The target is a terpene synthase metal-binding domain-containing protein from Pentapetalae.

Target sequence: MANDDMYDTYGSLDEVELFTDAVKRWDTGAMVKLPCYMQICYLAMFNFGNDLAYYDLKIHGLNLLSNIKNEVANNVLGYFEFFLFL

Starting nanobody, numbered sequentially along the chain: QVQLQESGGGLVQPGGSLRLSCSASGSIKKLLEMGWYRQALGKQRELVANIYINGQADYIDSVKGRFTISRDNAKNMVYLQMNSLKPEDTAVYFCNAIDLLDLRDLEFEDYWGQGTQVTVSS

Backbone model:
Amino acid sequence: MANDDMYDTYGSLDEVELFTDAVKRWDTGAMVKLPCYMQICYLAMFNFGNDLAYYDLKIHGLNLLSNIKNEVANNVLGYFEFFLFL
Amino acid sequence: QVQLQESGGGLVQPGGSLRLSCSASGSIKKLLEMGWYRQALGKQRELVANIYINGQADYIDSVKGRFTISRDNAKNMVYLQMNSLKPEDTAVYFCNAIDLLDLRDLEFEDYWGQGTQVTVSS
């Protein structure tokens, strides 16, 4: 997918900012203002981050949830692409 | 299967520097995390530094400011630049990676290298 197509895929700048703010809050209440397709992507991303953090806890004994939340929140567009093409 | 291979270990005097490298090869899907762990003689293996696919890094307090982790996603490499080395940094250093096997089922897989010895002594 070309870079120009990314902006067409992700909606308006305002919607991307709302999505990013929701990711930074990291709870399901944050998504209520989003379009339905973004709510689905948000939930997939939320579940992904929590499951990865659980995996790190299970196999390494490391609680990395805060770090993973920051990684996802600082790279929202990259992680949004993971779930958009499911 | 993913194979991890470390290099760059050795003997160095206190205050010296080393750069560790780790290459990942094989059936790689998406390396979400790469990291360095160390195990000193008679101790449990501990995290040193971890780096996520987009470059954010975690460090333990004892190495902050002295060690820098970085990764090259195009080459599937992770590096650990170790400066101002101390005798307590002496350990076998292991490369670790977490690969995303299946996004739909959220399946992850954990891989380890064989380790490279770092010895800091006079």
């Amino acid at each position: 997918m070309a870079n120009d197509d990314m902006y067409d895929t992700y909606g308006s700048l305002d919607e991307v900012e709302l999505f990013t703010d929701a990711v930074k809050r990291w709870d399901t209440g944050a998504m209520v203002k989003l379009p339905c397709y973004m709510q689905i992507c948000y939930l997939a991303m939320f579940n992904f981050g929590n499951d990865l953090a659980y995996y790190d806890l299970k196999i390494h004994g490391l609680n990395l949830l805060s770090n993973i939340k920051n990684e996802v929140a600082n790279n929202v567009l990259g992680y949004f692409e993971f779930f958009l093409f499911l | 299967q993913v194979q991890l291979q470390e290099s760059g270990g050795g003997l160095v005097q206190p205050g010296g520097s080393l750069r560790l490298s780790c290459s990942a090869s094989g059936s790689i899907k998406k390396l979400l995390e790469m990291g360095w762990y160390r195990q000193a003689l008679g101790k449990q293996r501990e995290l040193v530094a971890n780096i996520y696919i987009n470059g954010q890094a975690d460090y333990i307090d004892s190495v902050k400011g002295r060690f820098t982790i970085s990764r090259d996603n195009a080459k599937n490499m992770v590096y650990l630049q170790m400066n101002s080395l101390k005798p307590e940094d002496t350990a076998v250093y292991f490369c670790n990676a977490i690969d995303l096997l299946d996004l739909r089922d959220l399946e992850f897989e954990d891989y380890w290298g064989q380790g490279t010895q770092v010895t800091v002594s006079s």

All structures and binding effects described here come from computational prediction, and none has been measured.

## Trial 1: I98W

I98W is a large predicted loss for binding. In the starting design, the binder's I98 sits in CDR3 and packs against Y55 and H60 of the target. With tryptophan there, the complex has no reliable pose, so there are no new contacts to inspect. Both side chains are hydrophobic, but the rigid indole is much bigger, and a reasonable inference is that it does not fit the space isoleucine occupies. The starting design remains the baseline.

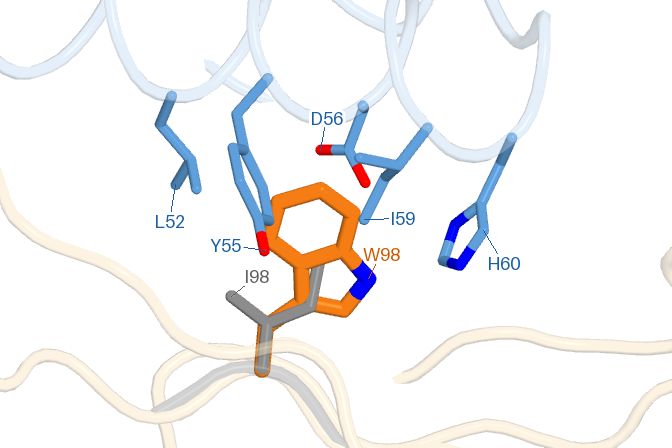
I98W laid onto the earlier design's pose near target residues L52, Y55, D56, I59 and H60, with the old side chain in gray, the new one in orange and the target's residues in blue. Throughout, dashed lines are the polar contacts of just the one model drawn; some don't hold up in repeat predictions, and the text doesn't count them.

## Trial 2: K30Y

K30Y, when placed in the baseline, shifts predicted binding sharply for the worse. The binder's K30, in CDR1, rests against the target's F82, an arrangement that the hydrocarbon stretch of a lysine can support. Tyrosine might seem a natural partner for phenylalanine, yet the variant cannot be placed on the target with confidence. Perhaps a broad, stiff ring cannot lie where the flexible chain does, though the original contact alone does not explain so large an effect. K30 stays.

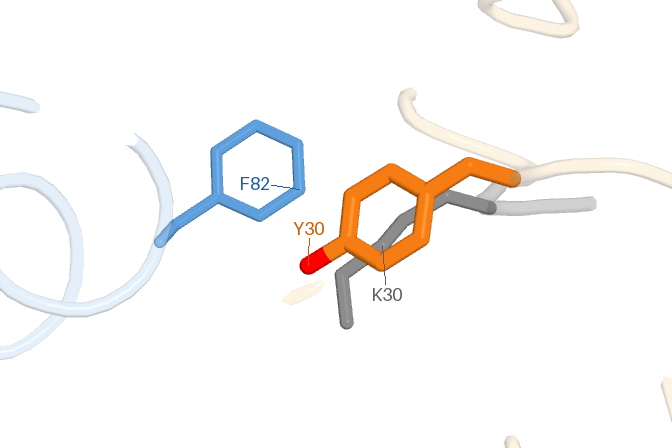
Close-up of K30Y with the target's F82.

## Trial 3: L106R

Should L106R be adopted, the target is expected to be held more weakly. The binder's L106, in CDR3, packs against target residues N47, F48 and D51. Arginine keeps these neighbours and adds a salt bridge to D51, while the binder's L103 picks up a contact with F48.

On paper the interface is richer, but charged groups must shed water to pair up, and the salt bridge may not repay that cost. Leucine is probably also the better companion for the F48 ring. The replacement is dropped.

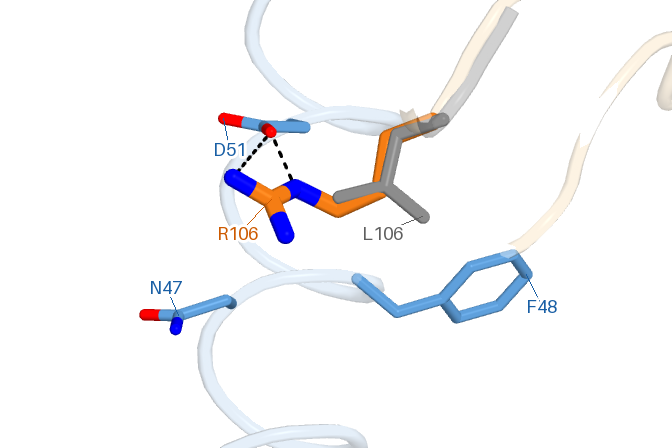
Close-up of L106R with the target's N47, F48 and D51.

## Trial 4: L32Y/L106Q

I'd call L32Y/L106Q a heavy loser for predicted binding to the target. In the baseline, the binder's L32 in CDR1 touches the target's F48 and L52, and L106 also leans on F48. The double variant yields no dependable pose.

Tyrosine adds bulk at one side of this hydrophobic patch, and glutamine brings a polar amide to another. Either could do harm, and since they arrive together, the blame cannot be assigned. Both leucines remain in the baseline.

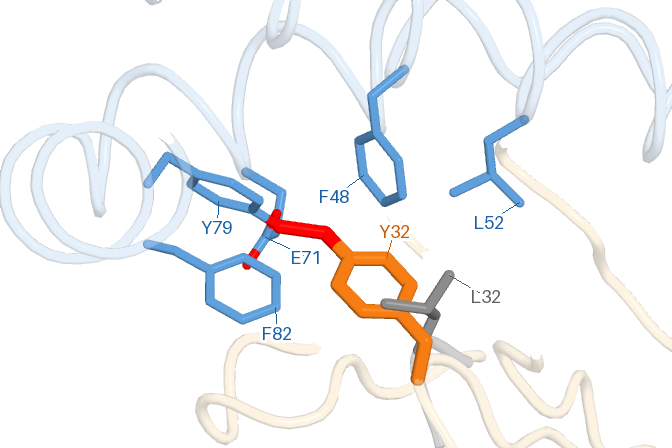
Close-up of L32Y with the target's F48, L52, E71, Y79 and F82.

## Trial 5: L103I

If we introduce L103I, what the model shows is steady binding. The binder's L103, in CDR3, lies against F82, F83 and L86 at the target's C-terminal end, and isoleucine meets the same residues. The replacement moves a branch point while preserving size and hydrophobicity, and this surface appears indifferent to the distinction. The baseline is unchanged.

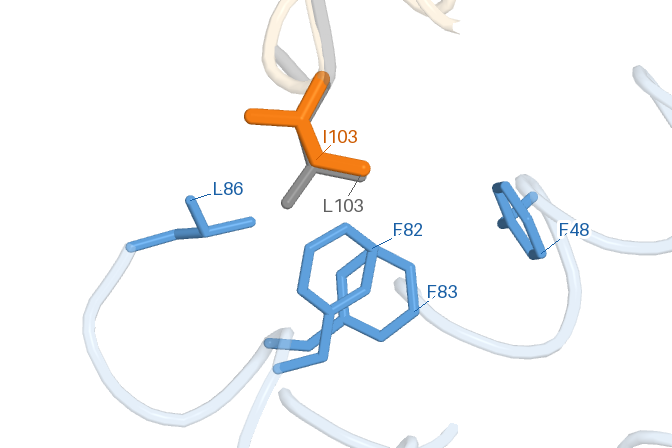
Close-up of L103I with the target's F48, F82, F83 and L86.

## Trial 6: L32V

L32V is a predicted gain for binding. Valine is a carbon shorter than leucine but still reaches the target's F48 and L52. Elsewhere, the binder's I98 gains a contact with target L52.

One reading is that the smaller side chain preserves the hydrophobic contact while letting the neighbouring CDR3 settle closer. That would fit the poor showing of the variant with tyrosine at 32, although that variant carried another replacement too. L32V enters the baseline.

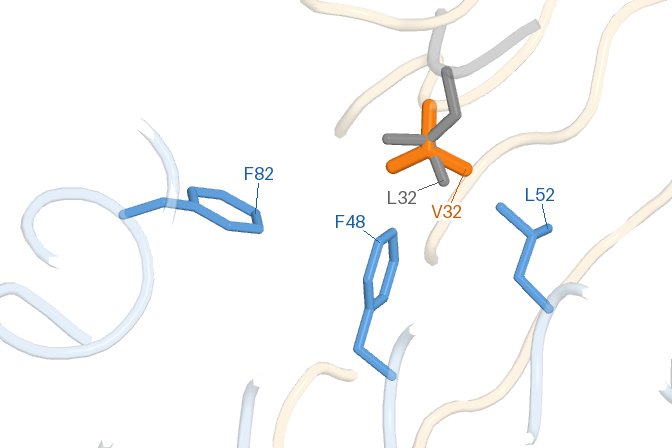
Close-up of L32V with the target's F48, L52 and F82.

## Trial 7: N50P/D110Y

N50P/D110Y, when placed in the baseline, moves modelled binding strongly in the unfavorable direction. The binder's N50, in CDR2, only grazes target L64. Its D110, in CDR3, does much more: it packs against target Y55 and I59, makes a backbone hydrogen bond with Y55, and hydrogen-bonds to H60. After the replacements, no convincing pose emerges.

Tyrosine removes a compact carboxylate that suits histidine. Proline removes a backbone NH and restricts the chain, so it could disturb the nanobody's fold even from a position with little target contact. The trial cannot separate these explanations, and neither replacement is kept.

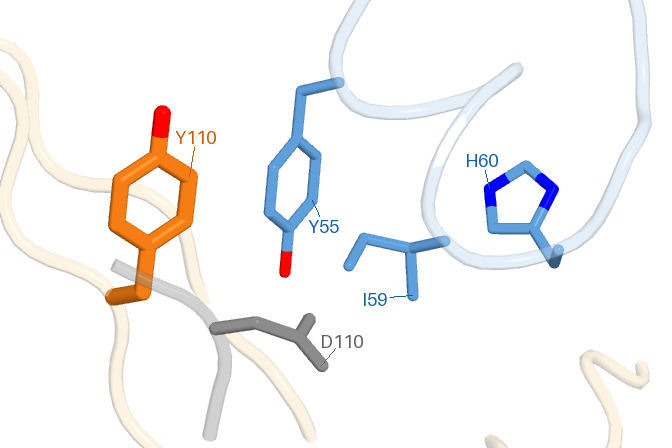
Close-up of D110Y with the target's Y55, I59 and H60.

## Trial 8: K30L/Q56S

Should K30L/Q56S be adopted, the target is predicted to be held about equally tightly. Leucine at binder position 30 touches the target's F82, as lysine does. In CDR2, the binder's Q56 packs on target E71 and hydrogen-bonds to N74, whereas the shorter serine stays against E71 and hydrogen-bonds to it instead. The binder's L100 loses its contact with F82.

One hydrogen bond is traded for another, and a positive charge at 30 does not look essential, although opposing effects could be cancelling. The baseline keeps K30 and Q56.

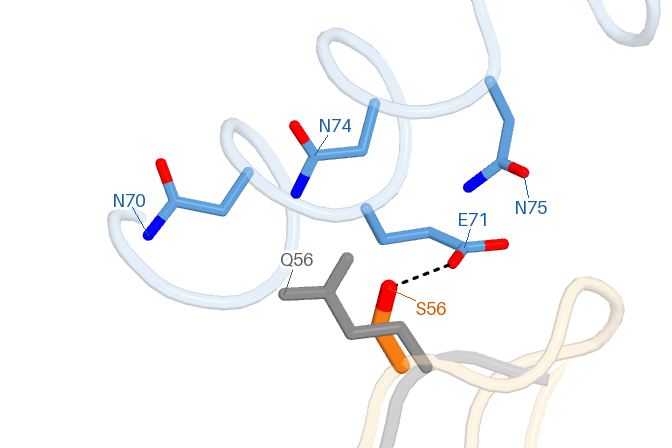
Close-up of Q56S with the target's N70, E71, N74 and N75.

## Trial 9: F108I

I'd call F108I a loser, by a wide margin, for predicted binding to the target. The binder's F108, in CDR3, spreads across F48, D51, L52 and Y55 along a target helix. With isoleucine, the model finds no trustworthy arrangement of the complex.

Hydrophobicity alone is evidently insufficient here. A short side chain branched close to the backbone probably cannot span the turns of helix that the flat phenyl ring covers. F108 is retained.

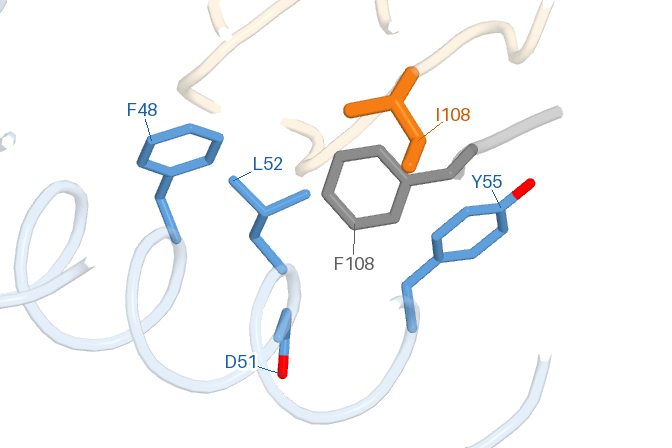
Close-up of F108I with the target's F48, D51, L52 and Y55.

## Trial 10: A57T

If we introduce A57T, what we expect to see is steady binding. Binder position 57 is in CDR2, but neither alanine nor threonine makes a lasting contact with the target, so the added hydroxyl and methyl have no partner there. The binder's Y52 loses its contact with target N67, at no evident cost. The baseline stays as it is.

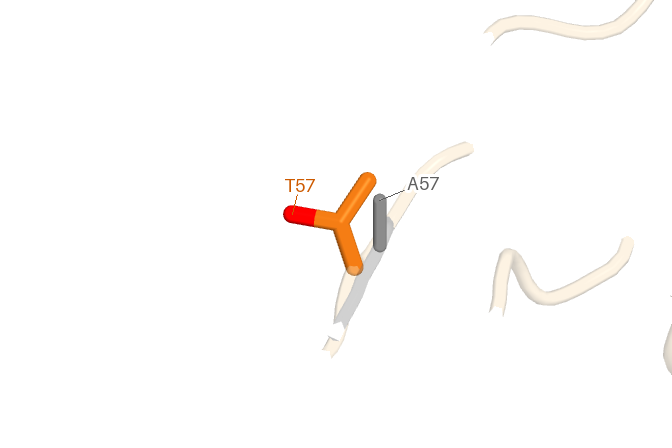
Close-up of A57T, with no target residue near enough to be drawn.

## Trial 11: Q56N

Q56N is binding-neutral in the prediction. Asparagine keeps the amide of the binder's glutamine on a shorter stem. It still packs against the target's E71, but the hydrogen bond to target N74 disappears with nothing in its place. Together with the serine variant, this suggests that the bond to N74 contributes little, perhaps because water serves these polar groups about as well. Q56 stays.

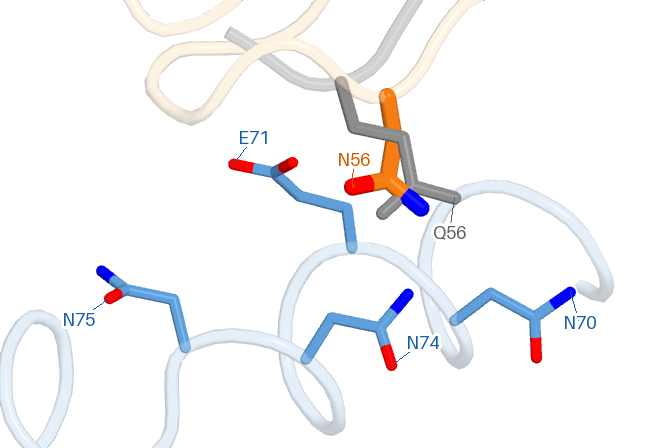
Close-up of Q56N with the target's N70, E71, N74 and N75.

## Trial 12: L103F

L103F, when placed in the baseline, leaves predicted binding to the target about where it was. Phenylalanine at binder position 103 keeps the contacts with target F82 and L86 and gives up the one with F83. An aromatic ring beside this aromatic stretch brings no apparent reward, and its size brings no apparent penalty. The position seems to have room for varied shapes. The replacement is not carried forward.

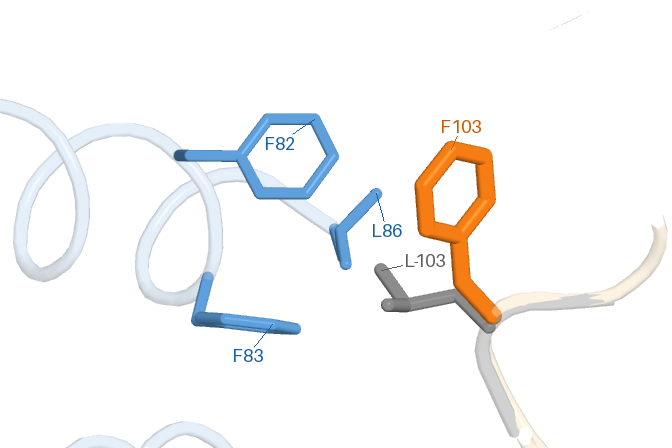
Close-up of L103F with the target's F82, F83 and L86.

## Trial 13: L103A

Should L103A be adopted, the model expects the target to be held more tightly. Alanine cuts the binder's side chain back to a methyl group, which still touches target F82 and L86 but no longer reaches F83.

The contacts do not explain the improvement, since phenylalanine has the same partners and gains nothing. Leucine, isoleucine and phenylalanine all perform alike, so it may be that shedding bulk lets the loop sit more comfortably. L103A joins L32V in the baseline.

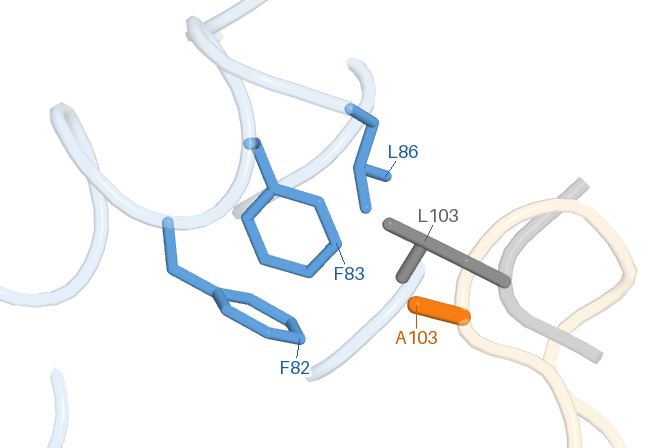
Close-up of L103A with the target's F82, F83 and L86.

## Trial 14: N54L/F108M

I'd call N54L/F108M a loser for binding the target, as modelled. The binder's N54, in CDR2, has a backbone hydrogen bond with target E71 and packs on N75. Leucine keeps both and extends to G78 and Y79. Methionine at 108 retains the ring's partners, target F48, D51, L52 and Y55. In addition, the binder's Y52 now touches target L52, and its L100 touches F48.

Again, a wider set of contacts accompanies a poorer result. Flexible methionine may cover the helix less well than phenylalanine, which would agree with the isoleucine trial, but leucine beside the polar E71 and N75 could also be responsible. Both replacements are discarded.

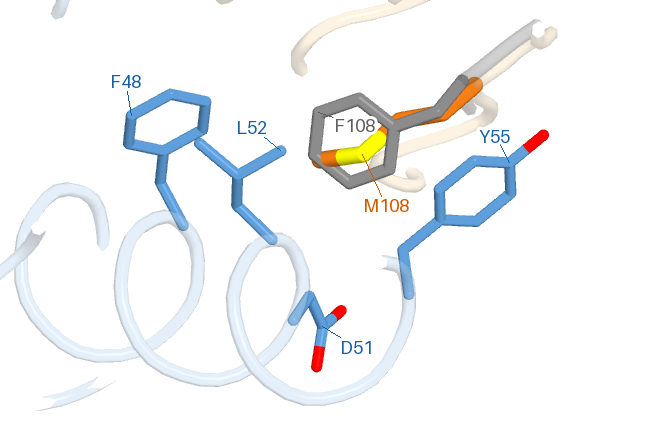
Close-up of F108M with the target's F48, D51, L52 and Y55.

## Trial 15: K30R/N54E

If we introduce K30R/N54E, what we see in the prediction is tighter binding. Arginine at binder position 30 keeps the contact with target F82, offering a flat guanidinium group on a flexible stem. Glutamate at 54 preserves the backbone hydrogen bond with target E71 and the packing on N75, and adds packing against E71 and Y79. Its negative charge is apparently tolerated near E71.

The binder's Y52 gains target L52 and its L100 gains F48, but these contacts, like the one with Y79, also appear in the weaker N54L/F108M variant and cannot alone account for the result. Neither replacement is tested singly, so the credit belongs to the pair, and both enter the baseline.

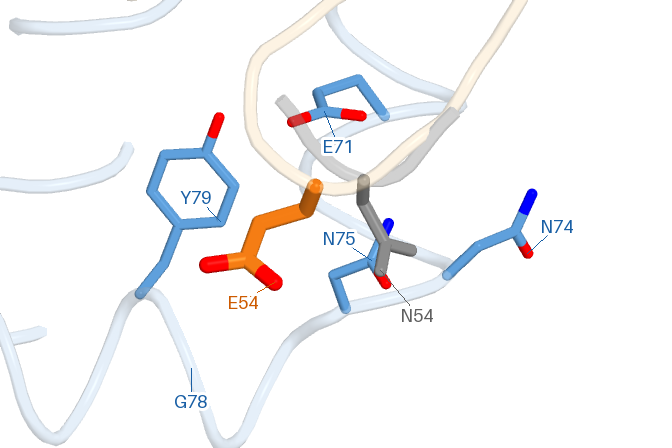
Close-up of N54E with the target's E71, N74, N75, G78 and Y79.

## Trial 16: I98W

I98W, on the present baseline, is a large loss for predicted binding. The binder's I98 now packs against target L52 and Y55, and tryptophan again leaves the complex without a credible pose. The intervening replacements, including the smaller valine at 32, do not seem to have made room for an indole. Seeing this in both backgrounds strengthens the inference that the site limits size. I98 stays.

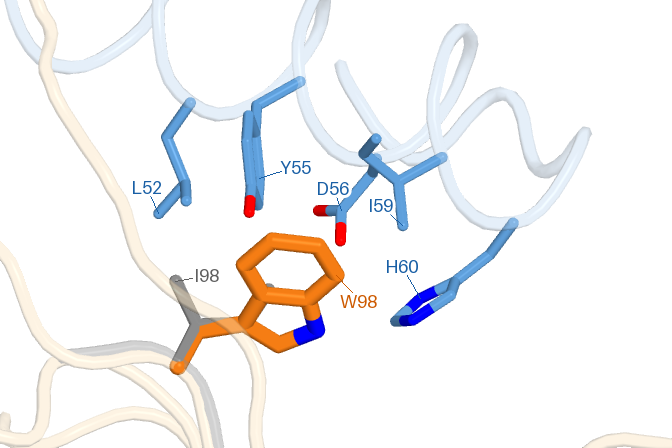
I98W laid onto the earlier design's pose near the target's L52, Y55, D56, I59 and H60.

## The resulting design

The best design carries K30R/L32V/N54E/A103 in place of the starting residues, with A103 coming from L103A. It is predicted to bind far better than the starting nanobody, and its modelled interface is confident.

Final sequence: QVQLQESGGGLVQPGGSLRLSCSASGSIKRLVEMGWYRQALGKQRELVANIYIEGQADYIDSVKGRFTISRDNAKNMVYLQMNSLKPEDTAVYFCNAIDLLDARDLEFEDYWGQGTQVTVSS

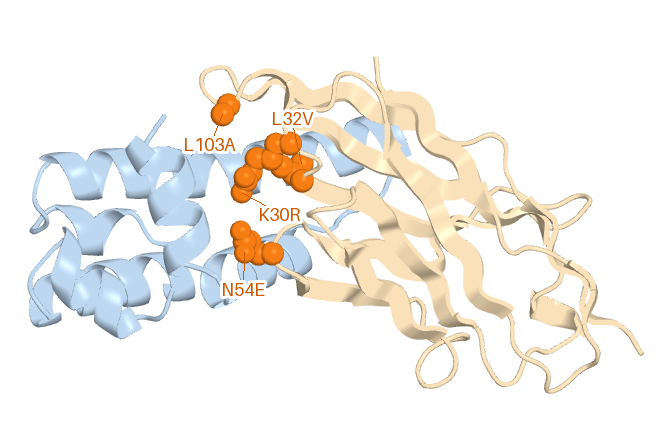
The whole final complex, with the target in pale blue, the binder in pale orange and the side chains that differ from the start as orange spheres.

## What the target wants

The predictions favor closely fitted hydrophobic side chains over the target's F48, L52 and Y55. On the binder, that means a small valine at 32, isoleucine at 98, leucine at 106 and a phenyl ring at 108. The target's H60 is met by hydrogen bonds from binder Y37 and D110 and by packing from W112, although none of these is varied alone.

Around target F82 and L86, the predictions favor alanine at binder position 103 and a non-aromatic side chain at 30. Arginine there does well when paired with glutamate at 54, which lies against target E71, N75 and Y79. Binder position 56 accepts several polar side chains, and 57 seems to matter little.

The changes to avoid, by these predictions, are tryptophan at 98, tyrosine at 30, isoleucine at 108 and arginine at 106, even with its salt bridge. L32Y/L106Q, N50P/D110Y and N54L/F108M are disfavored as pairs. Against this target, the fit of a side chain appears to be a better guide than its size or how many residues it touches.